A binder for this site on a STAS domain-containing protein from Cyanobacteriota faces a mixed chemical problem. The largely helical surface presents nonpolar side chains alongside charged and polar groups. Covering the former is generally favorable, while the latter need new partners for any water they lose.

The target sequence is: MTHSSFLQDELKIVEQIDGDQVILKLNGALSVTTVPYFRQAVQPFIDRKLSAIVLDFEGVTKIVSRGVGAAIDMAVQAKKQGGKLRLENVGKYGRSLYIQGVHLVAEVPELEGFEP

The starting binder, a nanobody, is: QVQLQESGGGLVQPGGSLRLSCAASGFTVSDSNMSWVRQAPGEGREWVSYIWADVDGKYYADSVKGRFTIARDNVKNTLYLLMDSLKSDDTAVYYCARTEVSEDDTVVLNDGLVWGQGTQVTVSS

Predicted complex (target, then binder):
Amino acid sequence: MTHSSFLQDELKIVEQIDGDQVILKLNGALSVTTVPYFRQAVQPFIDRKLSAIVLDFEGVTKIVSRGVGAAIDMAVQAKKQGGKLRLENVGKYGRSLYIQGVHLVAEVPELEGFEP
Amino acid sequence: QVQLQESGGGLVQPGGSLRLSCAASGFTVSDSNMSWVRQAPGEGREWVSYIWADVDGKYYADSVKGRFTIARDNVKNTLYLLMDSLKSDDTAVYYCARTEVSEDDTVVLNDGLVWGQGTQVTVSS
Repeated sequence: MTHSSFLQDELKIVEQIDGDQVILKLNGALSVTTVPYFRQAVQPFIDRKLSAIVLDFEGVTKIVSRGVGAAIDMAVQAKKQGGKLRLENVGKYGRSLYIQGVHLVAEVPELEGFEP
Repeated sequence: QVQLQESGGGLVQPGGSLRLSCAASGFTVSDSNMSWVRQAPGEGREWVSYIWADVDGKYYADSVKGRFTIARDNVKNTLYLLMDSLKSDDTAVYYCARTEVSEDDTVVLNDGLVWGQGTQVTVSS
């Protein structure tokens, strides 16, 4: 695949710390070019052993497979440190997140009881 | 065109071993999120193992953990399921599955799931 169509993807993350958890509000795309920034934003909270890291997908406009993979990786790392990743407001991406197994490593309340 | 071809199933006695293969064409296995799914007669689908492109790790359902191993061969572009200590409860048609890797939001929204026709595993005494 050539690189021409996705050169200008953006991701903005707003952090809201709430006691022993953090809410990361994602705005924009989780794509090949923004995944490194996403990882850099989440990693410090994993390293600090917060009880929960909440990813709020309300403002997400695009998720590609590498974005899903990054979320899975962060969820696995958080679990190893005794915390958890929770994905909220996944909306239209819910079916794809389920099929890719995100619900097995992260909390995804919208997918509780989901049957594909 | 994306295609998956499962093979390596067969009839085996309890305690036996099999290696299932999933030859892929039209995409690169190492860049994809891949899984094995099984379906026994009259039952729903059970997702037994995952291997993700960007994650160092593999997932196994509790029913197969410690007995099954998912692996991939990047040179042959092939996904494997190594099954040991097989039990009658493992009898099923086994499918490999892939979610398409794309920059296109539409593909993610439509799950992008591709799987083949499956390979039969029968465990009987």

All structures and effects on binding described here are computed, and only experiments could confirm them. Residues are numbered sequentially along each chain, not by an antibody scheme. Each mutant is compared with the parent sequence, the best design up to that point. Mutations are always in the nanobody, whose binding loops are called CDRs.

The first mutant has glycine in place of Tyr50 and glutamate in place of Asp105, and it ranks worse. In the parent, Tyr50 of CDR2 hydrogen-bonds to the backbone of target Ile99 and covers target Gln100, Gly101 and Leu104, while Asp105 of CDR3 forms a salt bridge with target Lys92. Glycine removes the whole ring and glutamate lengthens the acid's reach, but the mutant cannot be placed reliably, so either could be responsible.

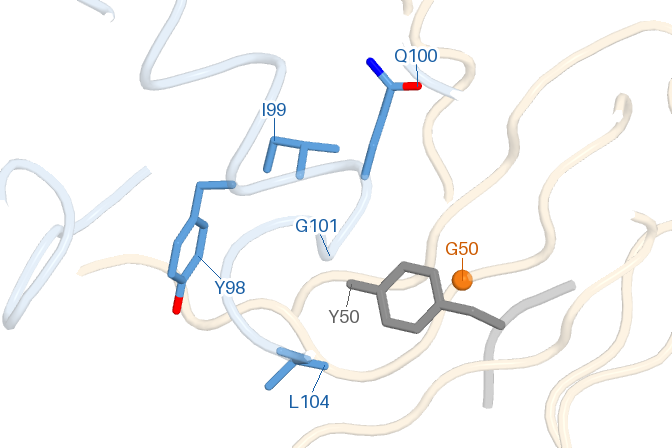
Glycine in place of Tyr50 near target Ile99, Gln100 and Leu104, with the old side chain gray, the new residue orange and the target's residues blue. Here and below, any dashes link polar atoms that lie close in one sampled model; the description keeps to bonds found in a majority of the models.

With arginine in place of Tyr59 and asparagine in place of Asp104, predicted affinity falls. Tyr59 of CDR2 rests against target Leu104, whereas Asp104 of CDR3 has no consistent partner. A charged side chain may be a poor neighbor for leucine, although there is no dependable model of this complex.

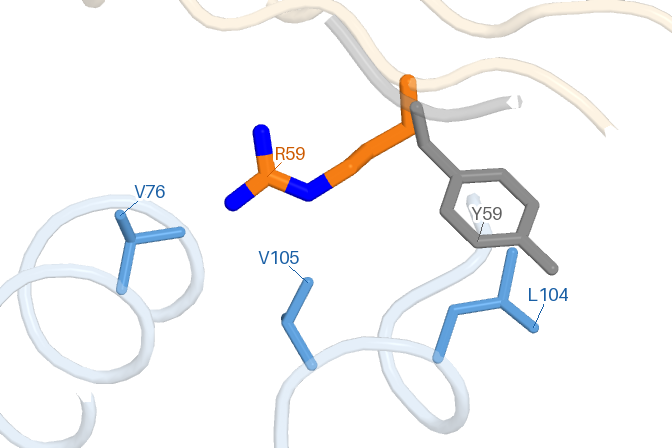
Arginine in place of Tyr59, near target Val76, Leu104 and Val105.

Asparagine in place of Asp104, now with isoleucine in place of Val108, is predicted to be tolerated, without gain. Asn104 only grazes target Lys62. Val108 in CDR3 lies against target Ile63 and Val64 and hydrogen-bonds through its backbone to target Ser96, yet isoleucine holds none of these steadily. The contacts do not explain the unchanged ranking, and the parent sequence stays.

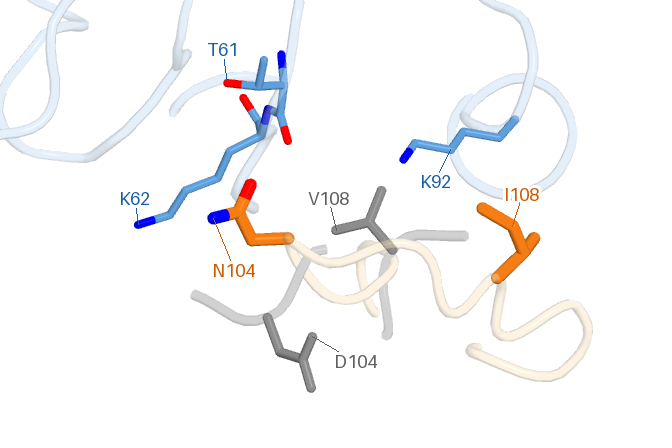
Isoleucine in place of Val108 and asparagine in place of Asp104, with the old binder overlaid on the new pose near target Thr61, Lys62 and Lys92.

Aspartate in place of Leu109 with valine in place of Asp111, both in CDR3, is predicted to strengthen binding. Position 109 gives up its packing against target Lys92 and Tyr93, while position 111 trades a salt bridge with target Arg95 for contact with target Ser96 and Ile99. The nanobody shifts, bringing its Trp47 onto target Leu104 and adding hydrogen bonds from its Tyr50 and Thr99 to the target backbone. Valine may allow a snugger fit, but neither mutation is tested alone. Both enter the parent sequence.

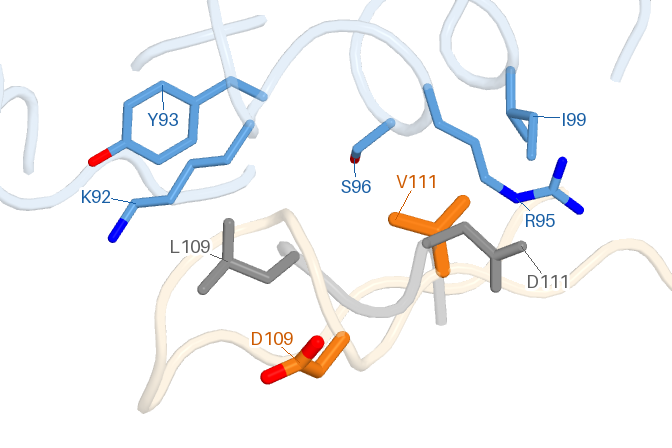
Valine in place of Asp111 and aspartate in place of Leu109, among target Lys92, Tyr93, Arg95, Ser96 and Ile99.

A mutant with isoleucine in place of Tyr59 and tryptophan in place of Leu113 ranks far worse. Ile59 keeps target Leu104 and adds Val105; in CDR3, Trp113 keeps target Ile99 and adds Tyr98. Binder Val55, however, loses target Ile72. Touching more residues need not mean fitting better, and the new shapes may disturb the packing nearby.

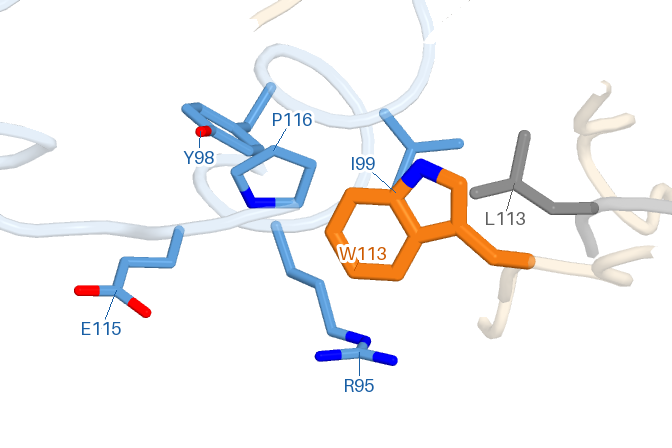
Tryptophan in place of Leu113, near target Tyr98, Ile99 and Pro116.

Glutamate in place of Asp54 with leucine in place of Tyr59 is inferior by the score. Position 54 in CDR2 goes from no lasting contact to brushing target Ser65. Leu59 reaches target Leu104 and Val105, and binder Val55 again loses target Ile72. The recurrence suggests that a branched aliphatic group cannot stand in for tyrosine here.

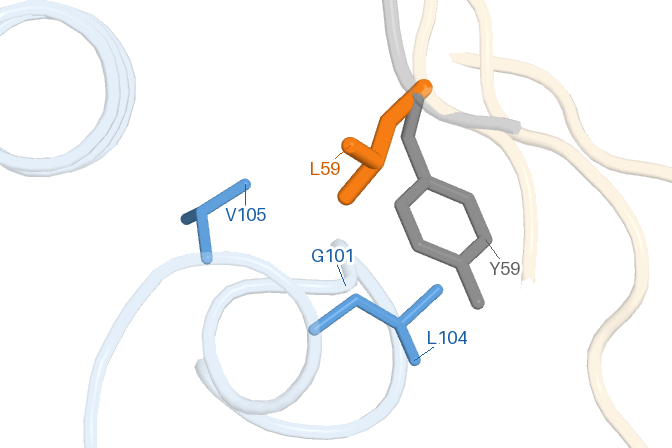
Leucine in place of Tyr59, near target Gly101, Leu104 and Val105.

With valine in place of Tyr50 and methionine in place of Val107, predicted affinity falls sharply. Valine, short and without a hydroxyl, still meets target Gln100 but loses Gly101, Leu104 and the hydrogen bonds to the target backbone. Met107 in CDR3 loses a faint contact with target Ile63. The nanobody shifts, and new hydrogen bonds from its Asn33 and Ser35 apparently fail to offset the losses, which extend to its Val55 and Thr99.

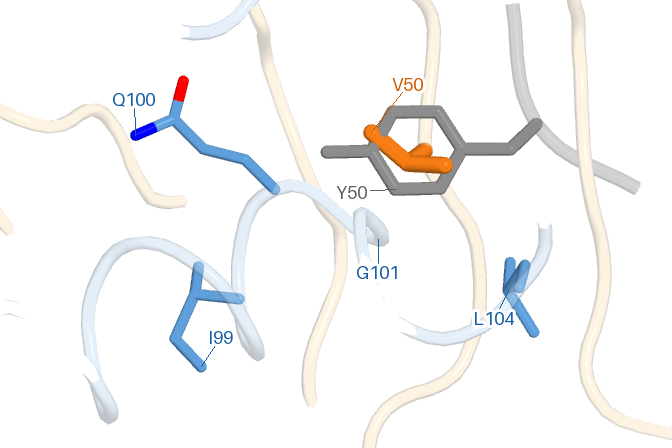
Valine in place of Tyr50, near target Ile99, Gln100, Gly101 and Leu104.

Aspartate in place of Glu103 with alanine in place of Val111 is predicted to weaken binding. Glu103 of CDR3 only skims target Ser65, whereas Val111 sits against target Ser96 and Ile99; neither replacement stays in contact. The Trp47, Tyr50 and Thr99 interactions that the binder gained along with Val111 disappear, and its Arg45 approaches the like charge of target Arg95. Alanine may be too small to support the parent's arrangement.

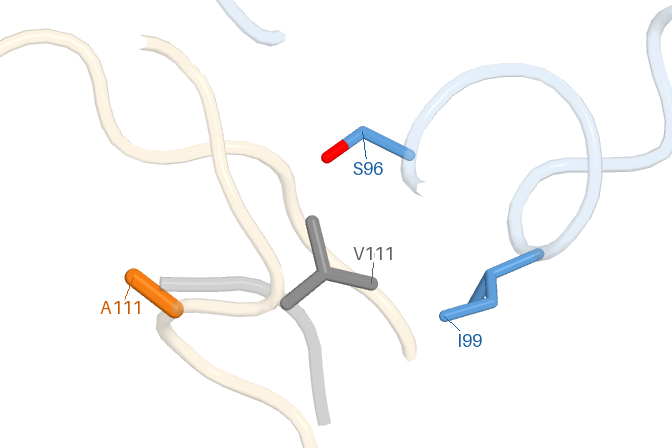
Alanine in place of Val111, near target Ser96 and Ile99.

The next mutant, with glutamate in place of Thr99 and tyrosine in place of Glu103, ranks worse. Thr99 of CDR3 touches target Ile99 and Gln100 and hydrogen-bonds to the former's backbone. Glutamate keeps only the Gln100 contact, perhaps because a long carboxylate cannot mimic a short hydroxyl. Tyr103 finds no partner, and binder Val101 and Val108 lose target Gln100 and Tyr93, respectively.

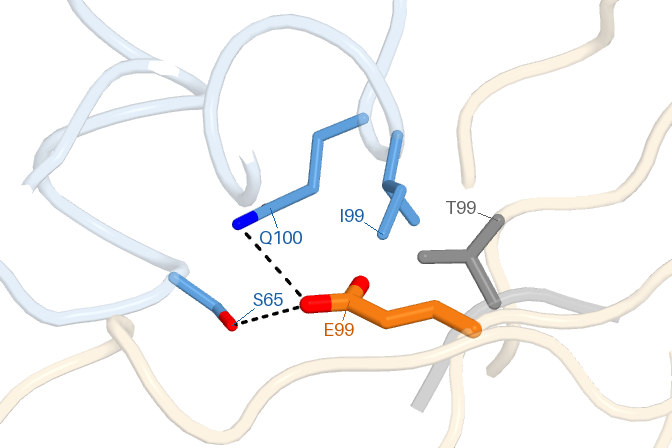
Glutamate in place of Thr99, near target Ser65, Ile99 and Gln100.

Asparagine in place of Tyr59 with methionine in place of Thr106 is predicted to be severely damaging. Tyr59 covers target Leu104, while Thr106 of CDR3 hardly reaches target Ile63. A small polar amide would probably shield leucine poorly, though the mutant's position is too uncertain to show this.

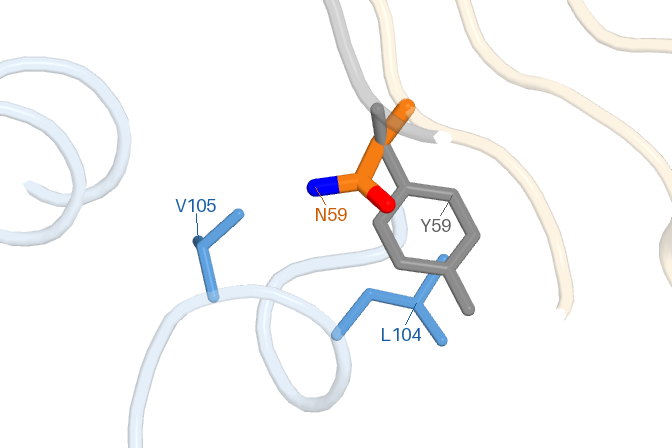
Asparagine in place of Tyr59, near target Leu104 and Val105.

With phenylalanine in place of Gly57 and methionine in place of Glu103, predicted affinity rises sharply. Gly57 in CDR2 makes no lasting contact, but the new ring lies against target Val76 and Val105. Binder framework residues Val37, Arg45 and Trp47 also gain target Pro116, although binder Val108 loses target Tyr93. Since Met103 has no steady partner, burial of the valines is the likelier, though unisolated, cause. Both mutations join the parent sequence.

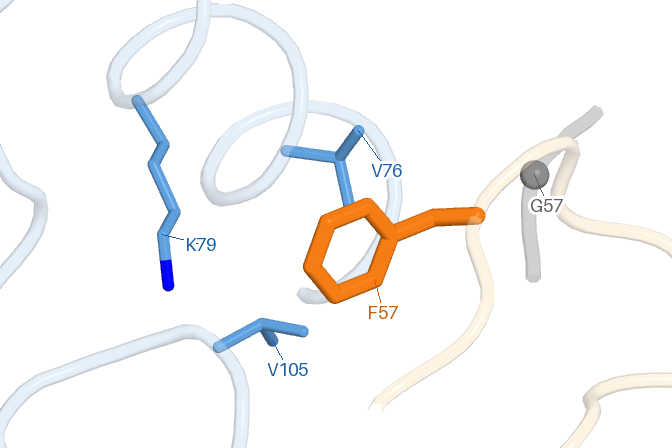
Phenylalanine in place of Gly57, near target Val76, Lys79 and Val105.

Phenylalanine in place of Tyr59 with serine in place of Thr106 is inferior by the score. Phe59 still meets target Leu104, while Ser106 loses light contacts with target Lys62, Ile63 and Val64. The nanobody shifts, gaining polar contacts through its Asp31 and Asn33 but losing framework packing against target Tyr98 and Pro116. The missing hydroxyl or methyl group may help set its orientation.

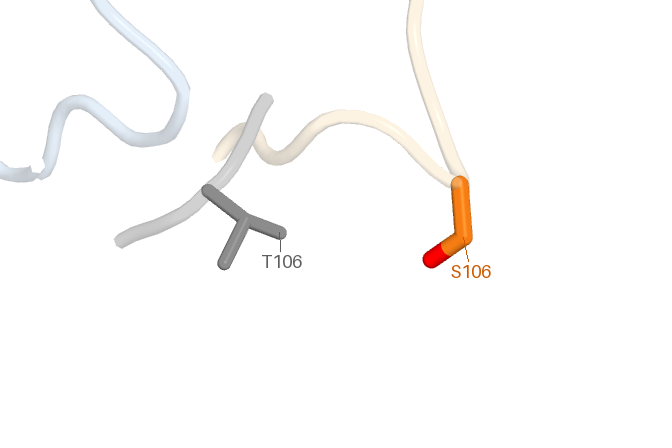
Serine in place of Thr106, with the old binder overlaid on the new pose and no target residue near enough to draw.

Valine in place of Tyr59 with phenylalanine in place of Leu113 is predicted to weaken binding greatly. The new residues still touch target Leu104 and Ile99, respectively, but position 113 loses target Pro116. Valine presumably covers less surface than tyrosine, though the contacts only partly explain so large a drop.

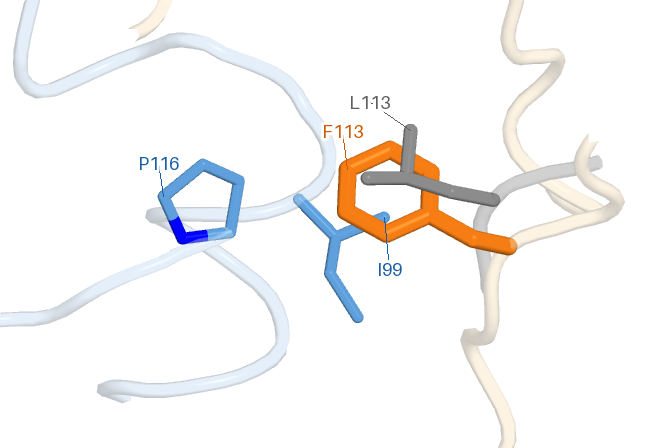
Phenylalanine in place of Leu113, near target Ile99 and Pro116.

A mutant with asparagine in place of Tyr50 and aspartate in place of Phe57 ranks far worse. Asn50 keeps only target Leu104, apparently being too short for tyrosine's hydrogen bonds. Asp57 retains target Val76 and forms a salt bridge with target Lys80, but loses target Val105. The ion pair seems a poor exchange for the aromatic rings.

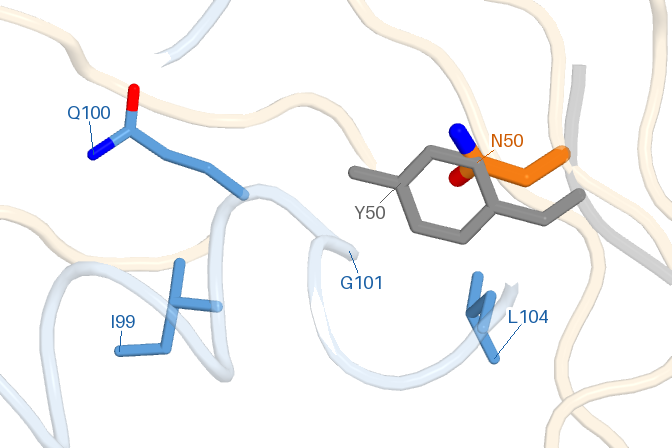
Asparagine in place of Tyr50, near target Ile99, Gln100, Gly101 and Leu104.

With glycine in place of Val55 and isoleucine in place of Val111, predicted affinity falls steeply. Val55 of CDR2 nestles against target Ile72 and Val76, and Val111 against target Ser96 and Ile99. Neither replacement holds a contact, and the nanobody sits differently. Glycine may leave a gap, while isoleucine may be too bulky.

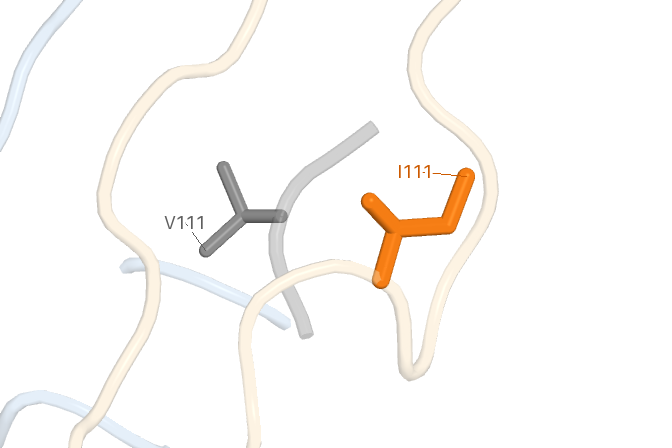
Isoleucine in place of Val111, with the old binder overlaid on the new pose and no target residue within drawing range.

Isoleucine in place of Thr99 with methionine in place of Gly112 is predicted to be damaging. The isoleucine preserves packing against target Ile99 and Gln100 but lacks a hydroxyl, and the hydrogen bond goes. Met112 in CDR3 loses glycine's slight touch on target Ile99. The binding orientation changes, possibly through the lost bond or the added bulk.

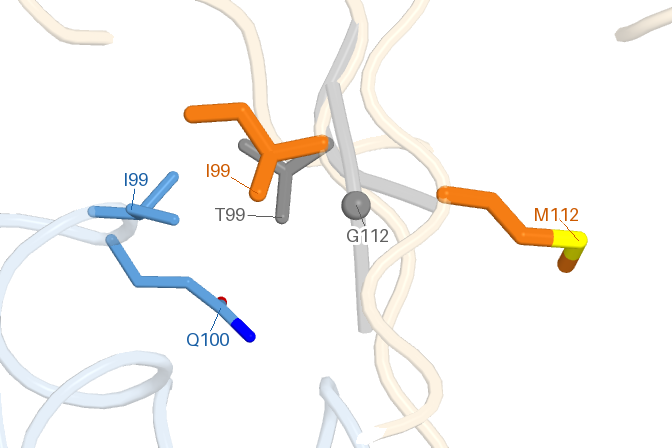
Isoleucine in place of Thr99 and methionine in place of Gly112, with the old binder overlaid on the new pose near target Ile99 and Gln100.

Glutamate in place of Thr106 with phenylalanine in place of Val107 leaves predicted affinity about level. Glu106 grazes target Ile63 and Val64 much as threonine does, and Phe107 exchanges similarly faint contacts for packing against target Lys62. This part of the loop seems to accept bulk without rewarding it, and the parent sequence is kept.

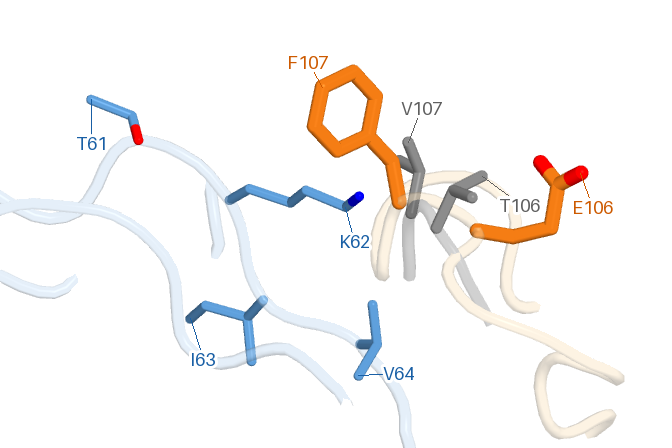
Phenylalanine in place of Val107 and glutamate in place of Thr106, near target Lys62, Ile63 and Val64.

Aspartate in place of Val107 with leucine in place of Asp109 is predicted to be advantageous. Both old residues touch the target only lightly. Asp107 hydrogen-bonds to target Tyr93 and lies against target Lys62, whose positive charge should suit it, while the restored Leu109 covers target Lys92 and Tyr93. Binder Ser102 gains hydrogen bonds to target Ser65, although binder Trp52 and Val111 lose some packing. Both mutations are carried forward, and the result hints that the earlier gain owes more to Val111 than to Asp109.

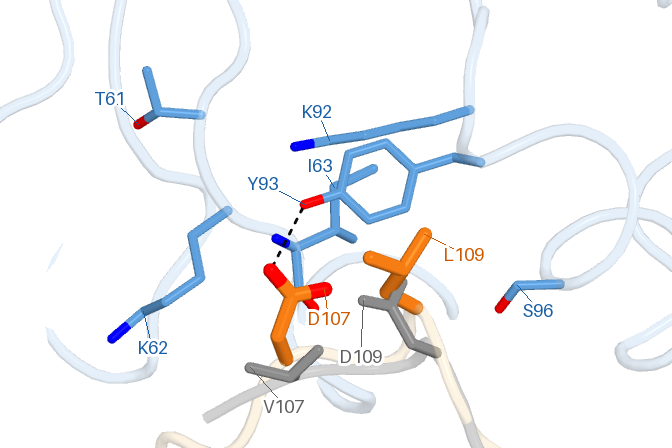
Aspartate in place of Val107 and leucine in place of Asp109, near target Lys62, Lys92 and Tyr93.

This mutant is the best overall and ranks far better than the start, from which it differs by Phe57, Met103, Asp107 and Val111. Its interface is modelled with confidence.

Its sequence is: QVQLQESGGGLVQPGGSLRLSCAASGFTVSDSNMSWVRQAPGEGREWVSYIWADVDFKYYADSVKGRFTIARDNVKNTLYLLMDSLKSDDTAVYYCARTEVSMDDTDVLNVGLVWGQGTQVTVSS

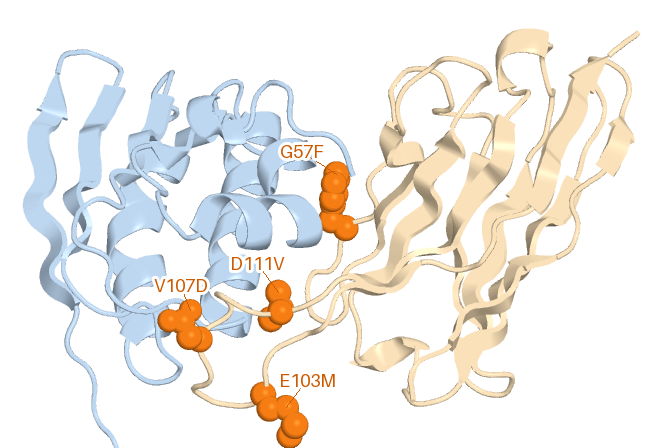
The whole final complex, with the target pale blue, the binder pale orange and side chains that differ from the start as orange spheres.

The predictions favor a binder that covers the target's nonpolar helical surface with a largely aromatic CDR2: Phe57 on target Val76 and Val105, Tyr59 on target Leu104, and Trp52 and Val55 on target Ile72. They also favor well-placed hydroxyls, at binder Tyr50 and Thr99, for the backbone around target Ile99 and Gln100. In CDR3, the preferred combination is valine at 111, with aspartate at 107 and leucine at 109 facing target Lys62, Lys92 and Tyr93. Binder Val108 lies along target Ile63 and Val64, though isoleucine appears tolerated, and the framework covers target Pro116.

The predictions argue against shrinking binder Tyr50, Val55 or Phe57, removing the hydroxyl of Thr99, resizing Val111, enlarging Leu113, or replacing Tyr59 even with phenylalanine. Because the mutations come in pairs, these warnings are firmest for Tyr50 and Tyr59, where several different replacements all rank worse. At this site, closely fitting nonpolar side chains and hydrogen bonds to the target backbone are expected to count for more than an extra salt bridge.